The binder, an antibody Fv, covers one face of a helix, the loop leading into it, and neighbouring strands and loops on ribosome hibernation promoting factor from Planctomycetota.

Target sequence: MLFTITGKHLDVTEAMKAHAEEKTAKLPRYFDGINQVEVVIEGNEGGRTSVEIIARGEHNNIFIAKEAGDDTYACIDIVVHKLQRQLRKKKQKQRNNKHIPGPSAAGIPPESEEEVA

Starting design: VH: QVQLVQSGAEVKKPGSSVKVSCKASGYTFTSHDISWVRQAPGQGLEYLGIILIYGTQTNYNEKFKGRVTITADKSTSTAYMELSSLRSEDTAVYYCARTGNVSSDDGPGMDVWGQGTMVTVSS VL: DVVMTQSPLSLPVTLGQPASISCRSSQSLLSSDGDNYLYWFQQRPGQSPRRLIYKASNRASGVPDRFSGSGSGTDFTLKISRVEAEDVGVYYCMQLRSMLFTFGQGTKLEIK

Backbone model:
Amino acid sequence: MLFTITGKHLDVTEAMKAHAEEKTAKLPRYFDGINQVEVVIEGNEGGRTSVEIIARGEHNNIFIAKEAGDDTYACIDIVVHKLQRQLRKKKQKQRNNKHIPGPSAAGIPPESEEEVA
Amino acid sequence: QVQLVQSGAEVKKPGSSVKVSCKASGYTFTSHDISWVRQAPGQGLEYLGIILIYGTQTNYNEKFKGRVTITADKSTSTAYMELSSLRSEDTAVYYCARTGNVSSDDGPGMDVWGQGTMVTVSS
Amino acid sequence: DVVMTQSPLSLPVTLGQPASISCRSSQSLLSSDGDNYLYWFQQRPGQSPRRLIYKASNRASGVPDRFSGSGSGTDFTLKISRVEAEDVGVYYCMQLRSMLFTFGQGTKLEIK
Repeated sequence: MLFTITGKHLDVTEAMKAHAEEKTAKLPRYFDGINQVEVVIEGNEGGRTSVEIIARGEHNNIFIAKEAGDDTYACIDIVVHKLQRQLRKKKQKQRNNKHIPGPSAAGIPPESEEEVA
Repeated sequence: QVQLVQSGAEVKKPGSSVKVSCKASGYTFTSHDISWVRQAPGQGLEYLGIILIYGTQTNYNEKFKGRVTITADKSTSTAYMELSSLRSEDTAVYYCARTGNVSSDDGPGMDVWGQGTMVTVSS
Repeated sequence: DVVMTQSPLSLPVTLGQPASISCRSSQSLLSSDGDNYLYWFQQRPGQSPRRLIYKASNRASGVPDRFSGSGSGTDFTLKISRVEAEDVGVYYCMQLRSMLFTFGQGTKLEIK
């Protein structure tokens, strides 16, 4: 899996990189088509950060999540958890579609909707 | 010149706390992290934890969970390590080290170390 | 935790002879960026540690060229081509590939 990390308005430290790479390395366990992860950490006023992670997989699957806060390590953890949920939902929908021939069920929202916490 | 200057040696009784300071100079304090490492007499290096200076976020070695607190003051470019509930096994030299960033001109890693602070815990 | 294991722990060497120190990690230190996040430090008697090698094979500024690092994945080596009296001290490897940075036990280099 290809991993990249980029800083906006802050310098990415080795600790940030080590944490993000370690946590995102687990994403293929939830969707084995994932082959690329891009982490963007943006520095904001008051020492706050925002973390965005883009996971890309086979068949042009793209999963994006973000979080902002005062604790960069916690933000990374939260974003990875959000991606894990998206990946589980996509995998379940793929299994259901293979089992049920024909069009998708009417009136059901797409799998891309995030759970509000 | 990039420097890390630590506070002086301390003698403490068991059960007390110690707070070691680490003053940084010669670089942008928020561009790097500060790690803390200790070395008991005649022993190897042991990692305590790190503070991400930009947001003052910390990560600790689980071994020291609940006893170590790492802080920083951006206005004075100073990091601090406090170790509570001291025991004789905590007798060591305590070092601060700058942990590099991914684009550092001097290369990454713990590139600059403080001079060390001897902490003696005597019962 | 990533366990770092050094060998030997004690290394008596004759002046002018080569020295070699092994470091093994319990997990790969190779990042997807192609770099190994393995570092070597020297601690002379009574001094703070000094970085010698970063990312397995790169000499830090001011480090003599008789020091070299090699290896990838889980197996790494520090070599001194010709040991000098000033090389006496303890040598440590460290990994920064995984959060919770860890050191090897140290290798004490002595002149015999």

Every structure and binding effect described here is computed, not measured. Binder residues carry H: (heavy chain) or L: (light chain), target residues have no prefix, and numbering is sequential along each chain. Each trial mutates the incumbent, the best design so far, and is compared with it.

## Trial 1

Q: How do H:Asn59 to Met and L:Met99 to Ile alter the interaction?

A: Predicted binding is about the same, and the incumbent stays. H:Asn59 rests against Tyr73, and L:Met99 against Ala15, His19 and Tyr73. The variant cannot be placed reliably, so its contacts are unknown.

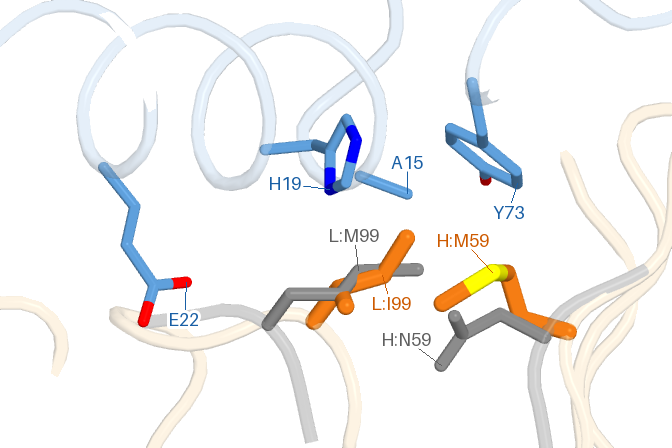
H:Asn59 to Met and L:Met99 to Ile near Ala15, His19 and Tyr73, with old side chains gray, new ones orange and target residues blue. Throughout, dashed lines are the polar contacts of just the one model drawn; the description keeps to bonds found in a majority of the models.

## Trial 2

Q: Should I prioritize H:Tyr54 to Ile with H:Val102 to Asn?

A: No, predicted binding falls. H:Tyr54 lies against Leu10, Gly43, Gly47 and Thr49 and hydrogen-bonds to the Asn44 backbone. H:Val102 pairs backbones with Val12 and touches Val12 and Lys17. The new arrangement is uncertain, but losing either the tyrosine's reach or the valine's nonpolar surface could be costly.

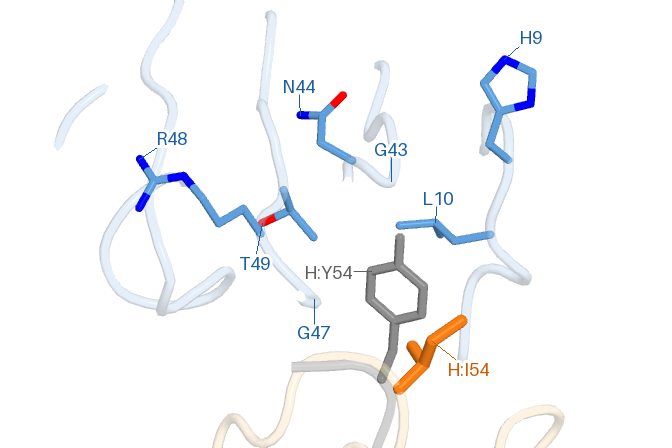
H:Tyr54 to Ile, overlaid on the incumbent's pose near Leu10, Asn44 and Thr49.

## Trial 3

Q: Does the variant with L:Arg97 to Trp and L:Phe101 to Val lose affinity?

A: Yes, it is predicted to. L:Arg97 forms a salt bridge with Glu21, and L:Phe101 covers Ala15. No dependable structure emerges, though tryptophan lacks the charge and valine may be too short.

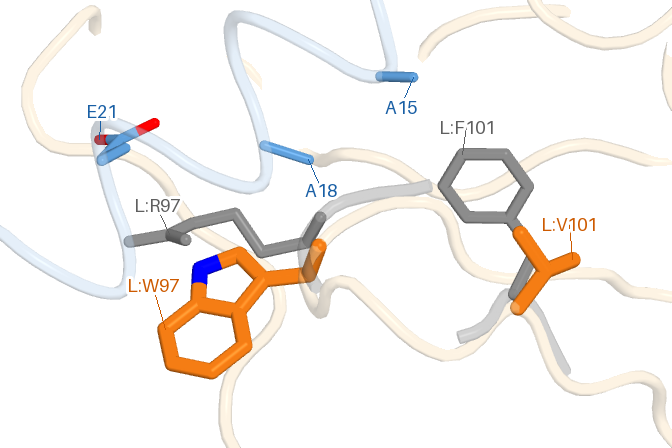
L:Arg97 to Trp and L:Phe101 to Val, overlaid on the incumbent's pose near Ala15 and Glu21.

## Trial 4

Q: With L:Met99 to Lys and L:Phe101 to Tyr, is the design expected to keep, gain or lose binding?

A: It is expected to lose some. Both original residues touch Ala15. Their replacements cannot be located with confidence, but a charge or a hydroxyl may suit this nonpolar spot poorly.

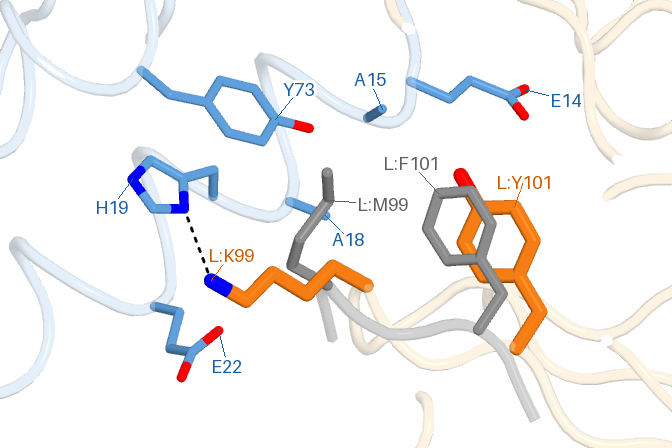
L:Met99 to Lys and L:Phe101 to Tyr near Ala15, His19 and Tyr73.

## Trial 5

Q: How does H:Asn101 to Leu alter the interaction?

A: The predicted interaction is diminished. H:Asn101 sits against Asp11, while the leucine's position is unresolved. A neutral, polar amide is plausibly a better neighbour for that carboxylate than a hydrocarbon.

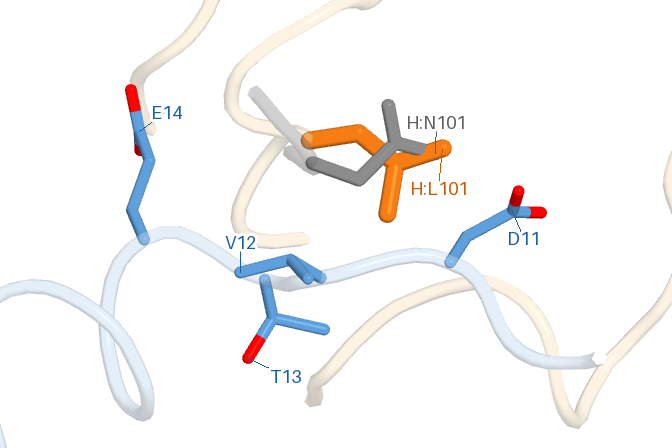
H:Asn101 to Leu near Asp11 and Val12.

## Trial 6

Q: Do H:Thr56 to Ser and L:Ser32 to Gly deserve priority?

A: Yes, predicted binding rises greatly, and this becomes the incumbent. Neither residue at H:56 makes steady contact. L:Ser32 hydrogen-bonds to Glu21 and the Phe3 backbone; glycine bonds to both using backbone alone. Elsewhere, hydrogen bonds from H:Gln57 to Thr72 and L:Tyr37 to Lys17 disappear. Glycine may let the loop fit the target's strand more comfortably, although neither mutation is tested alone.

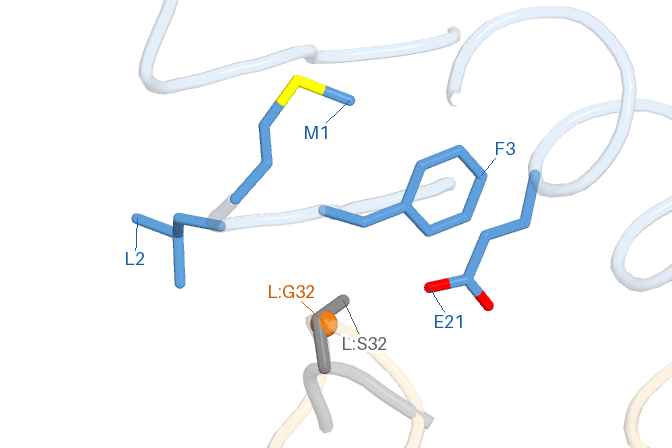
L:Ser32 to Gly near Phe3 and Glu21.

## Trial 7

Q: Do H:Asp33 to Ile and H:Gly100 to His cost affinity?

A: Yes, computed affinity drops sharply. H:Asp33 hydrogen-bonds to Thr13, and H:Gly100 bonds backbone to backbone with Glu14. Without a trustworthy pose, the reasons are inferred: isoleucine cannot replace a side-chain hydrogen bond, and histidine may crowd the close backbone approach.

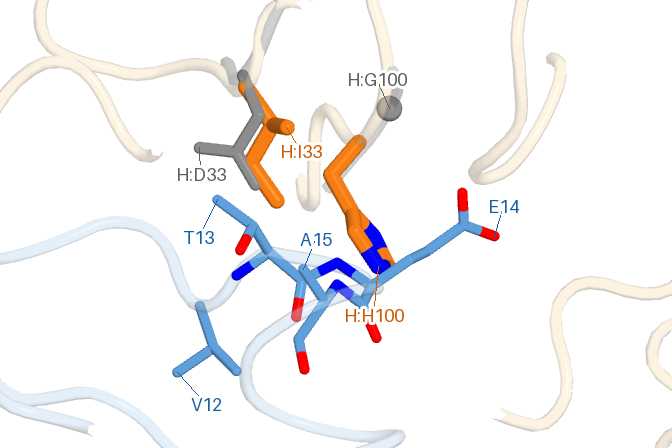
H:Asp33 to Ile and H:Gly100 to His, overlaid on the incumbent's pose near Thr13 and Glu14.

## Trial 8

Q: Is binding likely to hold, rise or fall with H:Asn101 to Glu and L:Asp33 to Asn?

A: It is predicted to fall steeply. H:Asn101 adjoins Asp11, which glutamate might repel. L:Asp33 makes a salt bridge with Lys17, which neutral asparagine cannot do. The variant's own contacts remain uncertain.

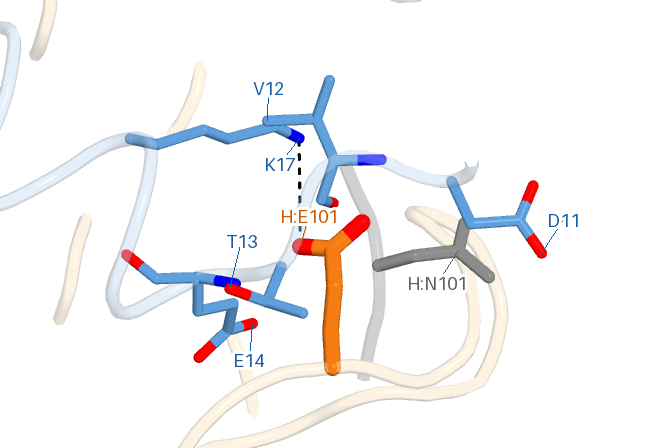
H:Asn101 to Glu near Asp11 and Lys17.

## Trial 9

Q: What do L:Ser31 to Arg and L:Phe101 to Thr do to the interaction?

A: The modelled interaction is greatly diminished. L:Ser31 hydrogen-bonds to Lys17 and Glu21, and L:Phe101 meets Ala15. The new geometry is unclear, but arginine could crowd and repel Lys17, while threonine could leave Ala15 uncovered.

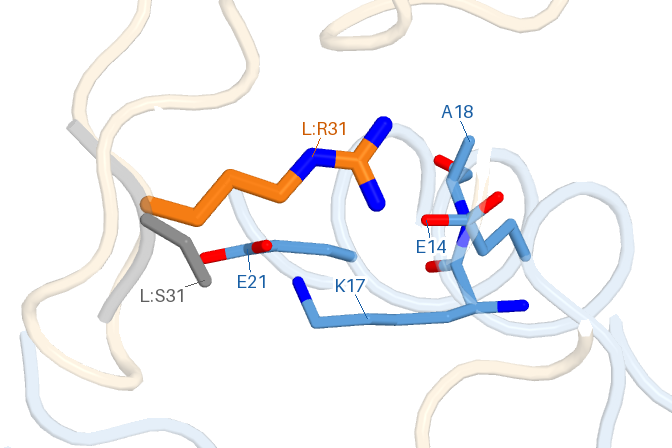
L:Ser31 to Arg, overlaid on the incumbent's pose near Lys17 and Glu21.

## Trial 10

Q: Should I prioritize H:Asn101 to Ile with H:Val102 to Phe?

A: No, predicted binding falls. Isoleucine still touches Asp11. Phenylalanine keeps the Val12 backbone bond and the packing against Val12 and Lys17, trading Glu14 for Ile5 and Thr13. L:Met99 also gains contact with Tyr73. These contacts do not explain the decline: touching more residues need not help.

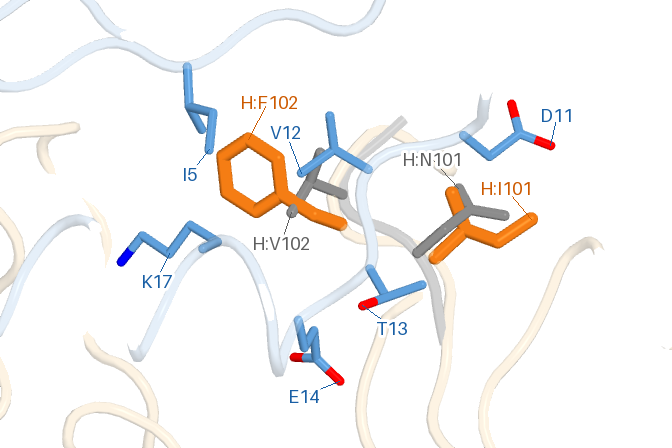
H:Asn101 to Ile and H:Val102 to Phe near Ile5, Asp11 and Val12.

## Trial 11

Q: Does the variant with H:Ser31 to Thr and L:Tyr39 to Gln lose affinity?

A: Yes, the predicted loss is large. H:Ser31 only grazes Asp11 and Thr13, whereas L:Tyr39 hydrogen-bonds to Glu14. The shorter glutamine may fail to reach that carboxylate, though no reliable structure confirms this.

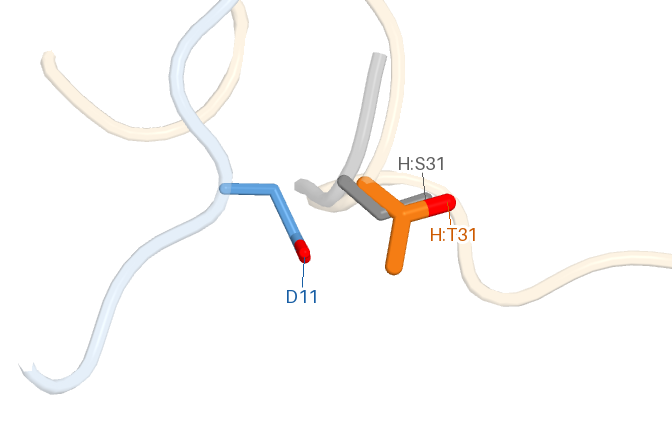
H:Ser31 to Thr, overlaid on the incumbent's pose near Asp11.

## Trial 12

Q: Is L:Met99 to Pro expected to keep, gain or lose binding?

A: It is expected to gain, and joins the incumbent. The methionine by now lies against Ala15 and Ala18; proline meets Ala18, His19 and Glu22. L:Phe101 also reaches Ala18, while H:Asn59 leaves Tyr73. The compact, rigid ring may settle this loop against the helix.

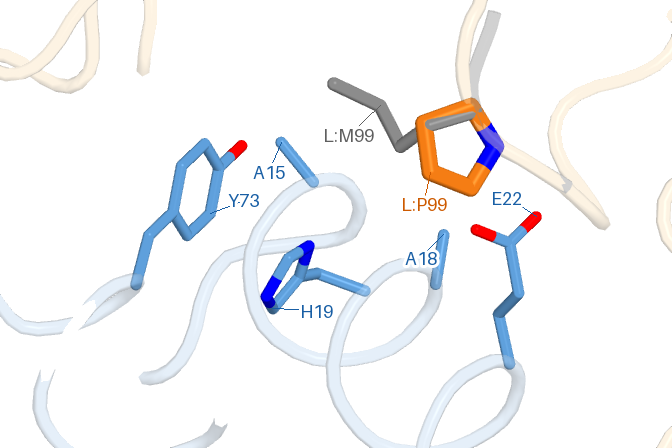
L:Met99 to Pro near Ala18, His19 and Glu22.

## Trial 13

Q: How do H:Thr99 to Ile and H:Pro108 to Gly alter the interaction?

A: The predicted interaction is enhanced, and both mutations are carried forward. Both positions only brush Glu14 before and after, with isoleucine also skimming Ala15. Such light contacts leave the gain unexplained; a change in loop shape is one possibility.

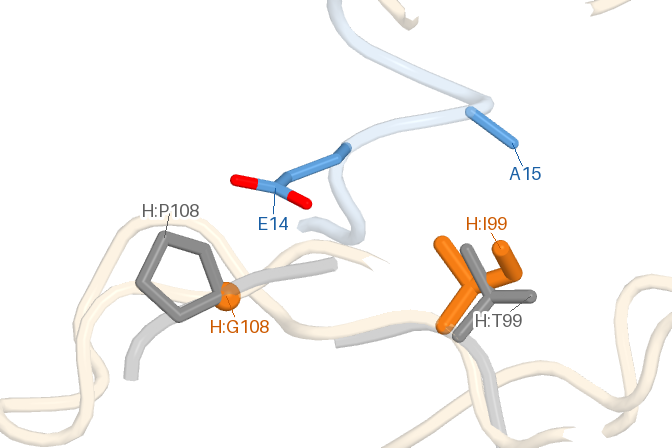
H:Thr99 to Ile and H:Pro108 to Gly near Glu14 and Ala15.

## Trial 14

Q: Do H:Ser31 to Leu and H:Gly109 to Lys deserve priority?

A: No, predicted binding falls sharply. H:Ser31 now rests against Asp11, whereas leucine only grazes that loop. Lysine loses the backbone hydrogen bond that H:Gly109 makes to Glu14, perhaps because a side chain does not fit. L:Asp33 gains a backbone bond with Phe3 but stops packing against Lys17, and H:Gln57 leaves Asp71.

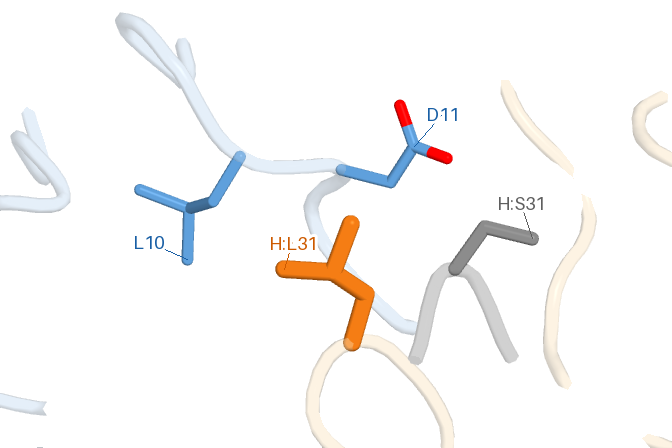
H:Ser31 to Leu near Leu10 and Asp11.

## The resulting design

The best design comes from trial 13 and is predicted to bind far better than the start. It carries H:Thr56 to Ser, H:Thr99 to Ile, H:Pro108 to Gly, L:Ser32 to Gly and L:Met99 to Pro.

Final design: VH: QVQLVQSGAEVKKPGSSVKVSCKASGYTFTSHDISWVRQAPGQGLEYLGIILIYGSQTNYNEKFKGRVTITADKSTSTAYMELSSLRSEDTAVYYCARIGNVSSDDGGGMDVWGQGTMVTVSS VL: DVVMTQSPLSLPVTLGQPASISCRSSQSLLSGDGDNYLYWFQQRPGQSPRRLIYKASNRASGVPDRFSGSGSGTDFTLKISRVEAEDVGVYYCMQLRSPLFTFGQGTKLEIK

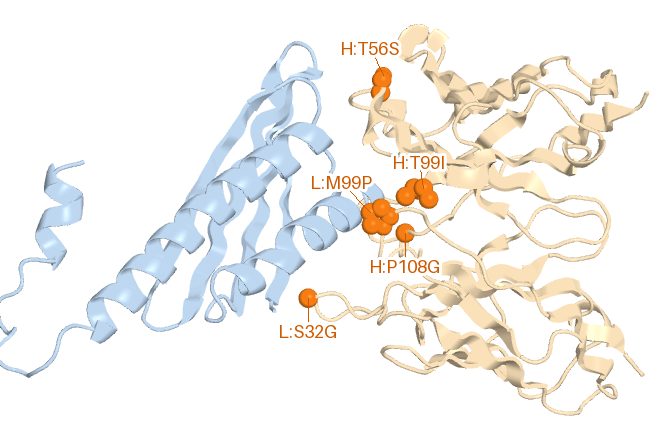
The whole final complex, with the target pale blue, the binder pale orange and side chains that differ from the start as orange spheres.

The predictions favor polar partners for the helix's charges: L:Tyr39 for Glu14, acidic L:Asp33 for Lys17, basic L:Arg97 for Glu21, and small L:Ser31 between the latter two. Around Ala15 and Ala18, they favor nonpolar rings, L:Pro99 and L:Phe101. Along the preceding loop, they favor aromatic H:Tyr54 at Leu10, neutral polar H:Asn101 at Asp11, compact H:Val102 at Val12 and hydrogen-bonding H:Asp33 at Thr13. Glycine suits L:32, H:100 and H:109, where the backbone does the bonding.

Most of these preferences rest on paired mutations, so individual contributions remain uncertain. Together, the predictions argue against crowding backbone contacts, removing salt bridges, shrinking interface aromatics and placing like charges side by side.